Student: Which surface of the target does the binder cover?

Tutor: It covers a loop, the adjoining helix and part of a second loop on a PH domain-containing protein from Desulfocapsaceae. Every structure and binding effect here comes from computer prediction, not measurement.

Student: The target's sequence is: MKIFIGITQNQEEIQRLLTYQGGTKDSLTELGPFLSQEDALLWLNHLKEKIRNLEELSSMENTSKDGGWYGFTFEQI

The starting nanobody, numbered sequentially along its chain, is: QVQLQESGGGLVQTGGSLRLSCKASGRSISTFTMAWSRQAPGKQREFVASIRPGSGRTYYSGSVKGRFTVSRDNAKETVYLQMNDLKPEDSAVYYCAAYDSSSGFSTLNNMDYWGRGTQVTVSS

Predicted complex (target, then binder):
Amino acid sequence: MKIFIGITQNQEEIQRLLTYQGGTKDSLTELGPFLSQEDALLWLNHLKEKIRNLEELSSMENTSKDGGWYGFTFEQI
Amino acid sequence: QVQLQESGGGLVQTGGSLRLSCKASGRSISTFTMAWSRQAPGKQREFVASIRPGSGRTYYSGSVKGRFTVSRDNAKETVYLQMNDLKPEDSAVYYCAAYDSSSGFSTLNNMDYWGRGTQVTVSS
């Protein structure tokens, strides 16, 4: 079982990533919007320290350090 | 323990300016991340701007960056949102929120305190 994690400023991207990676809809968790990219990155790094079998997905669409970031996790069975 | 009250909303024409205020009472907000959000009828609540305690770093949504400025005056327990070059799309109820930064990561879903909102209406 793989667990995927990421952050994005485009919530619609989360659904595309879920589908592309073959993730299960029931396993999807979304969080946000974060008030800054910094907050989203702190959350991301916190989970990476706690979960060993985690694959990070990079957003292709956003580079802003401002807010409006969303975090997500999902599982691939 | 913290009460937030927004003021300064109203009706303004496209291209106009407004300044919103958020007065806090109960506890000092000097250690809180403060944020503005907005919600128009039939739409989801949207992040607008935030300001960190201490450093005073500010963050904006892409839709308002360059037009809006968030600031704080800890001595007055007040947070401001200066809104310039207003557009009809900015029409919404604007909410002030506070987050105790020592509690973890800040999102609109985990804010500790919310104000009751102030209406901003931008006419064409």

As a first step, I'd welcome your opinion on whether serine 103 to threonine pushes the binder's affinity up or down.

Tutor: Neither direction, by prediction. Neither side chain makes lasting contact with the target from this CDR3 position, and the starting sequence remains the working design.

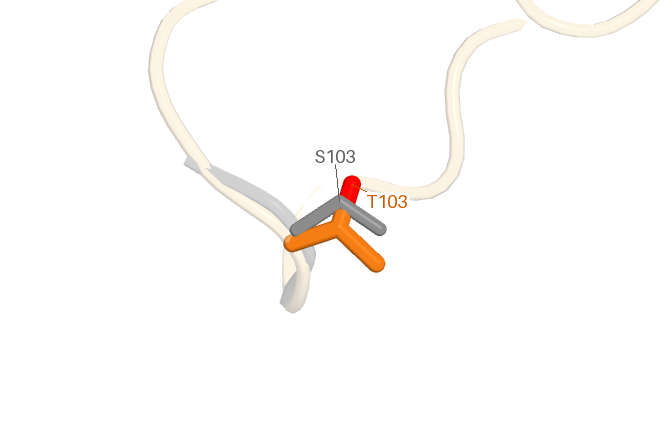
Serine 103 to threonine, with no target residue close enough to draw; close-ups show old side chains gray, new ones orange and target residues blue. Each close-up shows one of several predicted models, with close polar atoms joined by dashes; the description keeps to bonds found in a majority of the models.

Student: Does tyrosine 59 to isoleucine weaken or strengthen the association?

Tutor: It is predicted to weaken it. This CDR2 tyrosine rests against the target's Ser36 and Asp66 and hydrogen-bonds to Glu38. Isoleucine yields no reliable binding arrangement, so its contacts are unknown. Tyrosine stays.

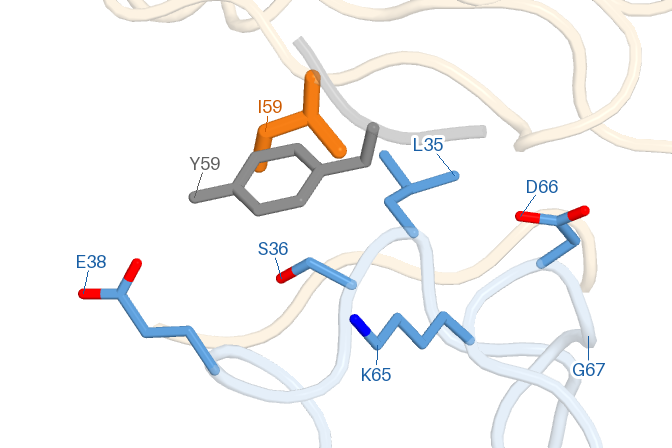
Tyrosine 59 to isoleucine, near target Ser36, Glu38 and Asp66.

Student: Would leucine 108 to tyrosine strengthen the grip?

Tutor: No, the modelled grip weakens. In CDR3, Leu108 lies against the target's Pro33 and Leu35 and forms a backbone hydrogen bond with Pro33. Tyrosine may be too bulky, though the variant cannot be placed with confidence. Leucine stays.

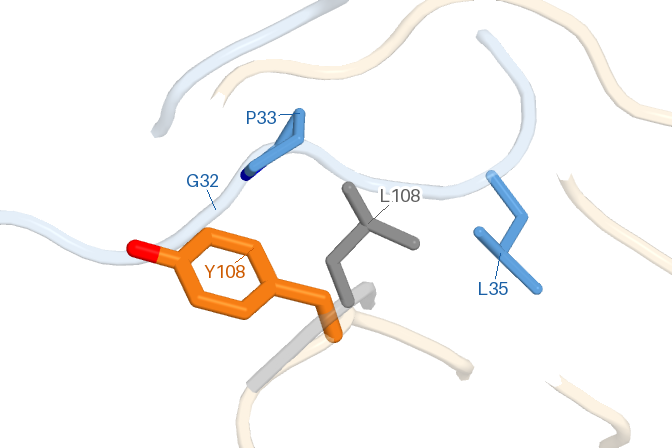
Leucine 108 to tyrosine, near target Gly32, Pro33 and Leu35.

Student: Does tyrosine 99 to arginine reduce binding?

Tutor: No, predicted binding rises greatly, and this becomes the working design. Neither residue steadily touches the target. Further along CDR3, Phe105 trades the target's Leu42 for Leu31 and Phe34, and Ser106 now bonds to target Asp39 through its backbone. Arginine may reshape the loop, but that is an inference.

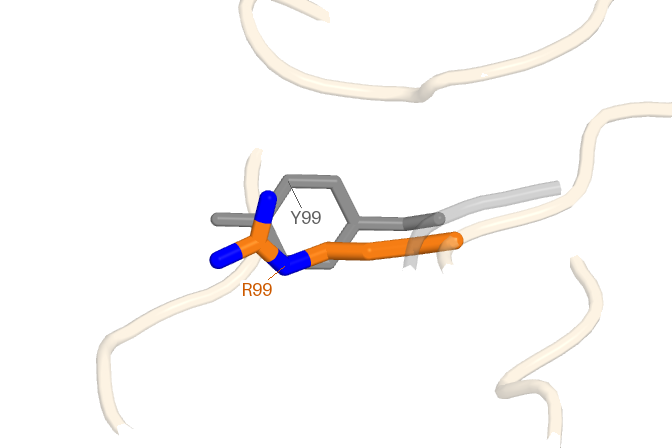
Tyrosine 99 to arginine, with no target residue close enough to draw.

Student: In your view, does proline 53 to tryptophan push affinity up or down?

Tutor: Up, in the prediction, so it joins the working design. The effect looks indirect, since this CDR2 position has no lasting target contact before or after. The binder's Arg52 gains a salt bridge with target Glu38, and its Tyr60 a backbone hydrogen bond with target Gly67.

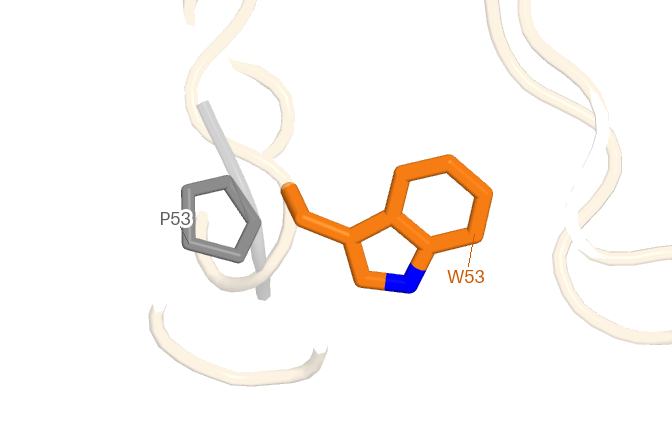
Proline 53 to tryptophan, with no target residue close enough to draw.

Student: Does leucine 108 to glutamine weaken or strengthen the association?

Tutor: It sharply weakens the computed association and is dropped. Glutamine keeps the contacts with the target's Pro33 but loses Leu35, while the binder's Phe47 leaves Pro33. A polar amide probably suits this greasy patch poorly.

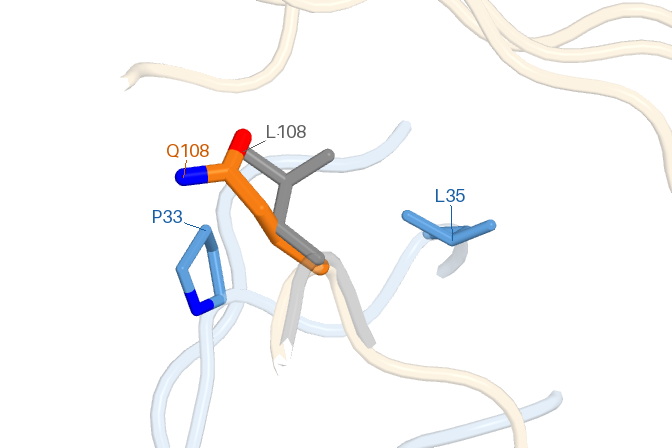
Leucine 108 to glutamine, beside target Pro33 and Leu35.

Student: Would tyrosine 59 to phenylalanine tighten the grip?

Tutor: No, predicted binding stays roughly where it is. Both rings lie against the target's Ser36, Lys65 and Asp66, suggesting that the hydroxyl is dispensable. The working design keeps tyrosine.

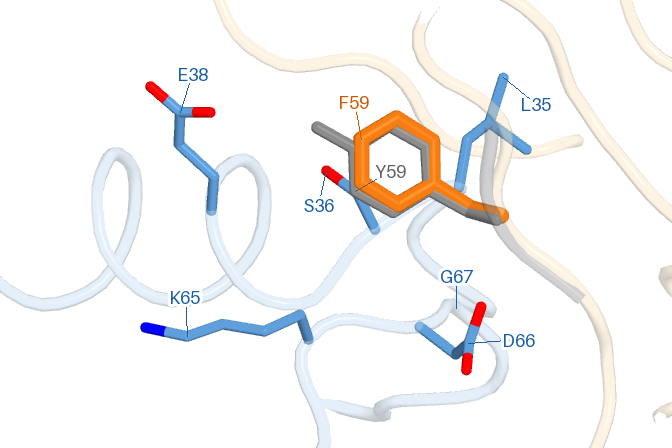
Tyrosine 59 to phenylalanine, beside target Ser36, Lys65 and Asp66.

Student: Does serine 50 to tryptophan reduce binding?

Tutor: Yes, by a wide margin in the prediction. This CDR2 serine touches the target's Leu35 and hydrogen-bonds to its backbone. Tryptophan gives no trustworthy pose, perhaps for lack of room, and serine stays.

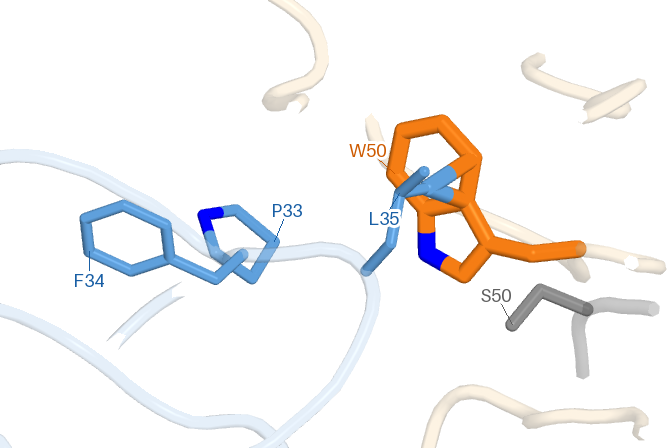
Serine 50 to tryptophan, near target Pro33, Phe34 and Leu35.

Student: Which way would you say threonine 107 to phenylalanine pushes affinity?

Tutor: Far down, as modelled, so threonine stays. It sits in CDR3 along the target's Gly32, Pro33 and Phe34. The ring reaches Leu31 but loses Pro33. The binder's Phe105 also loses Leu31, and its Asn109 no longer hydrogen-bonds to the Gly32 backbone. The added bulk seems to unsettle its neighbours.

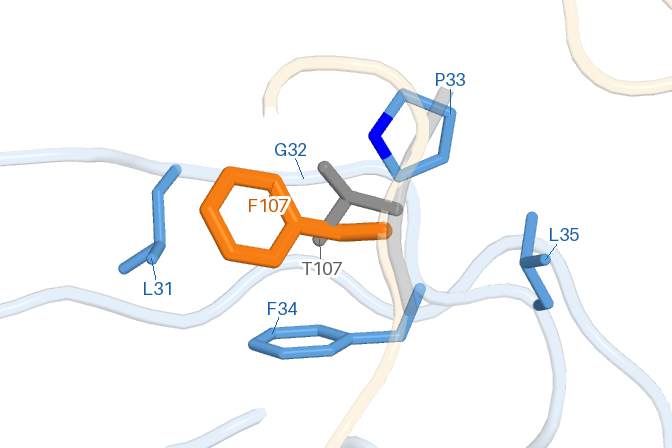
Threonine 107 to phenylalanine, along target Leu31 to Leu35.

Student: Does alanine 35 to leucine weaken or strengthen the association?

Tutor: It does neither in the prediction, and alanine stays. Both CDR1 side chains touch the target's Leu35. With leucine, the binder's Leu108 loses that same residue and its Phe47 loses target Pro33, so any gain may be cancelled.

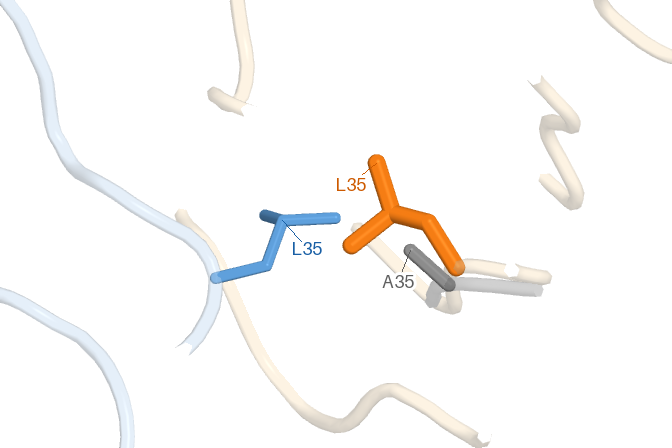
Alanine 35 to leucine in the binder, beside the target's Leu35.

Student: Would phenylalanine 105 to tryptophan strengthen the grip?

Tutor: Yes, the predicted grip strengthens, and the working design takes this mutation. The CDR3 ring still meets the target's Phe34, Asp39, Leu42 and Trp43, and exchanges Leu31 for His46. The broader indole probably covers the helix face better.

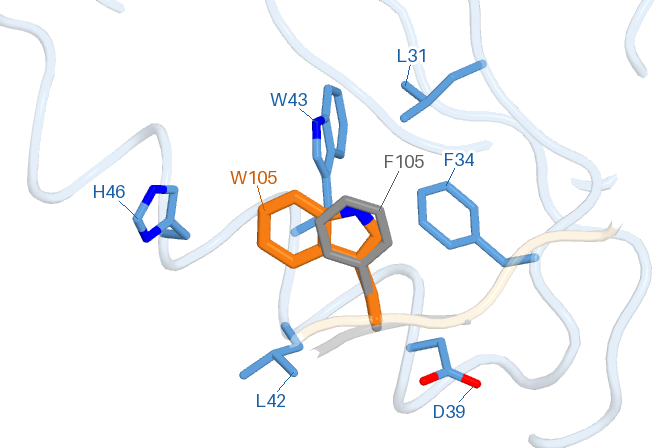
Phenylalanine 105 to tryptophan, near target Phe34, Leu42, Trp43 and His46.

Student: Does threonine 107 to tyrosine reduce binding?

Tutor: Yes, computed binding falls steeply, and threonine stays. Like phenylalanine, tyrosine swaps the target's Pro33 for Leu31 and costs the binder's Asn109 its bond to Gly32. Having a hydroxyl, as threonine does, apparently cannot make up for the ring's size.

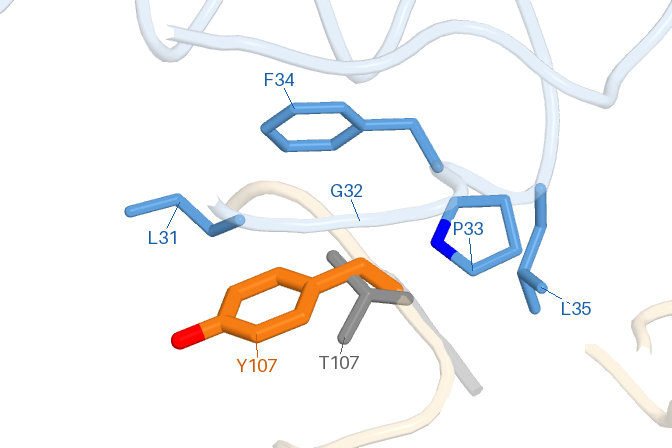
Threonine 107 to tyrosine, along target Leu31 to Leu35.

Student: What is your opinion of tryptophan 105 to methionine: affinity up or down?

Tutor: Down, by prediction, so tryptophan stays. Methionine retains the target's Phe34, Asp39 and Trp43 but misses Leu42 and His46. A slim, flexible chain seems unable to replace a broad ring here.

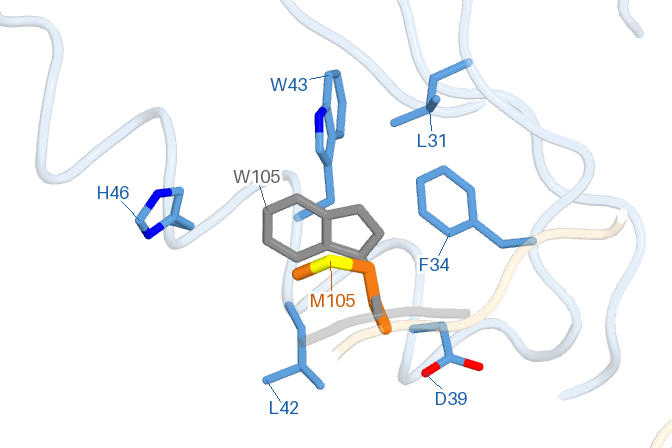
Tryptophan 105 to methionine, near target Phe34, Leu42, Trp43 and His46.

Student: Does serine 106 to glycine weaken or strengthen the association?

Tutor: It is expected to weaken it greatly, and serine stays. Glycine preserves this CDR3 residue's backbone hydrogen bonds to the target's Leu35 and Asp39, but no longer nestles against Leu35. The binder's Phe47, Tyr59 and Tyr60 also lose contacts at target Asp66 and Gly67. Extra flexibility may let the binder shift.

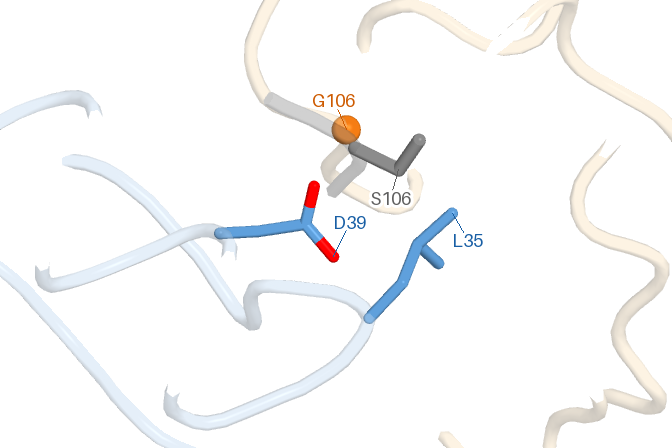
Serine 106 to glycine, beside target Leu35 and Asp39.

Student: Would leucine 108 to alanine firm up the grip?

Tutor: No, the modelled grip is much weaker, and leucine stays. Alanine holds the target's Pro33 but falls short of Leu35. Despite some new contacts elsewhere, the binder's Tyr60 loses its hydrogen bonds to target Asp66 and Gly67. With tyrosine and glutamine also faring worse, this spot seems to need a medium-sized hydrophobic residue.

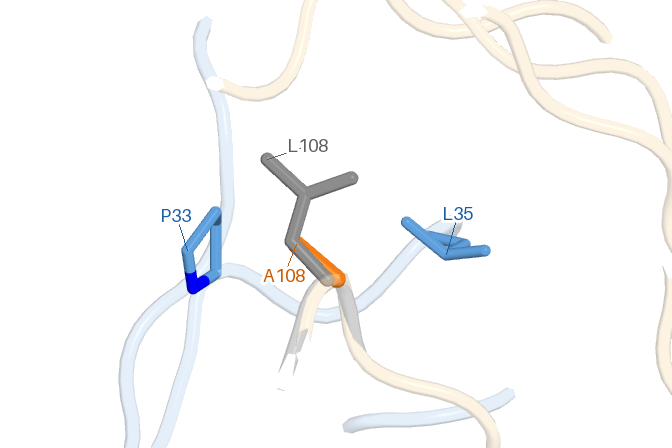
Leucine 108 to alanine, beside target Pro33 and Leu35.

Student: Does tyrosine 59 to leucine reduce binding?

Tutor: Yes, heavily, by prediction, so tyrosine stays. Leucine leaves the target's Ser36 and Asp66 for Leu35 and Trp69, and the binder's Tyr60 loses its bonds to Asp66 and Gly67. Since phenylalanine holds up and isoleucine does not, the flat ring is probably what matters.

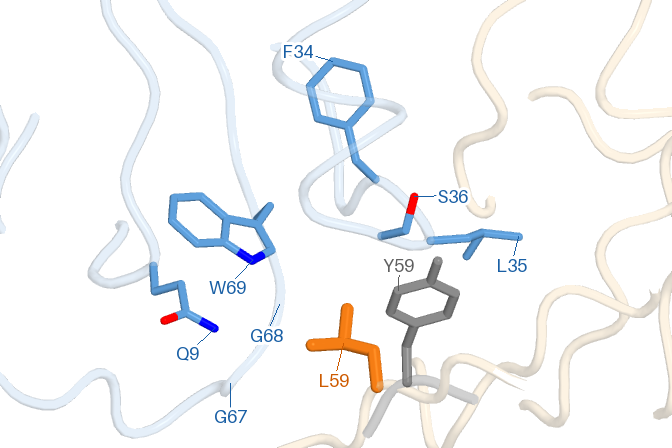
Tyrosine 59 to leucine, near target Leu35, Ser36 and Trp69.

Student: Do you think serine 106 to valine pushes affinity up or down?

Tutor: Far down in the prediction, and serine stays. Valine keeps serine's contacts and also presses on the target's Asp39, but the binder's Phe47 loses target Pro33 and Gly67, and its Tyr59 loses Asp66. A branched, greasy group may fit badly beside that acid. With glycine also faring poorly, serine's small polar side chain looks well matched.

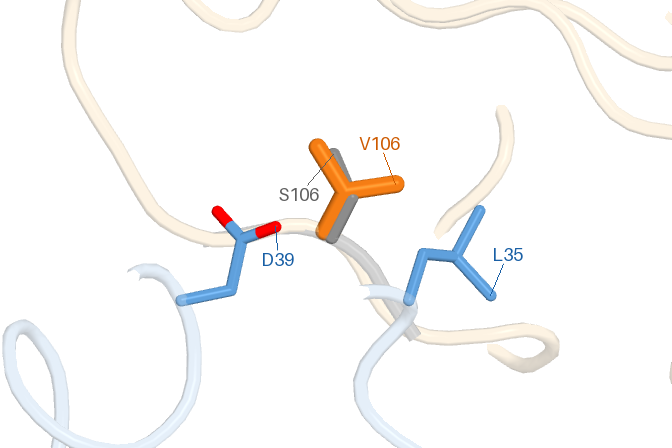
Serine 106 to valine, beside target Leu35 and Asp39.

Student: Which design comes out best overall?

Tutor: The one combining tyrosine 99 to arginine, proline 53 to tryptophan and phenylalanine 105 to tryptophan. Its interface is confidently modelled, and it is predicted to bind far better than the start: QVQLQESGGGLVQTGGSLRLSCKASGRSISTFTMAWSRQAPGKQREFVASIRWGSGRTYYSGSVKGRFTVSRDNAKETVYLQMNDLKPEDSAVYYCAARDSSSGWSTLNNMDYWGRGTQVTVSS

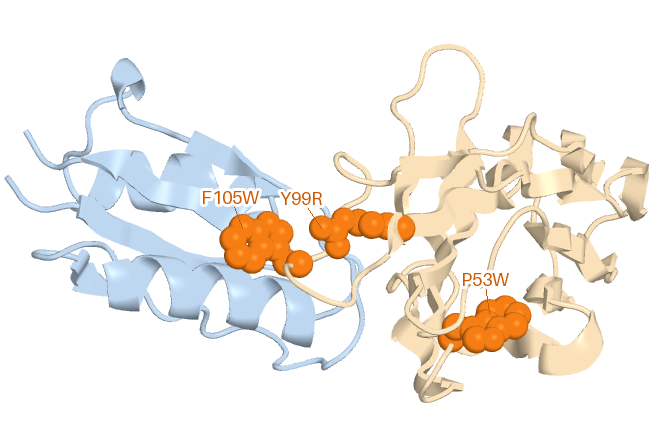
The final complex, target pale blue and binder pale orange, with side chains that differ from the start as orange spheres.

Student: So what does this target want from a binder?

Tutor: The predictions favor a close fit around the target's loop from Gly32 to Leu35. The binder supplies backbone hydrogen bonds from positions 106 and 108, small polar side chains at 50, 106 and 107, and leucine at 108, with Phe47 and Met111 also covering target Leu35.

Against the helix, they favor a broad aromatic at binder position 105, with tryptophan the best of those tried, while Arg52 pairs with the target's Glu38 and Asp39. At the second loop they favor an aromatic ring at 59, with the binder's Tyr60 backbone and Lys65 engaging target Asp66. Arg99 and Trp53 appear to help without steady contact of their own.

They argue against large rings at binder positions 50, 107 and 108, a polar or shortened side chain at 108, glycine or valine at 106, methionine at 105, and branched aliphatic residues at 59.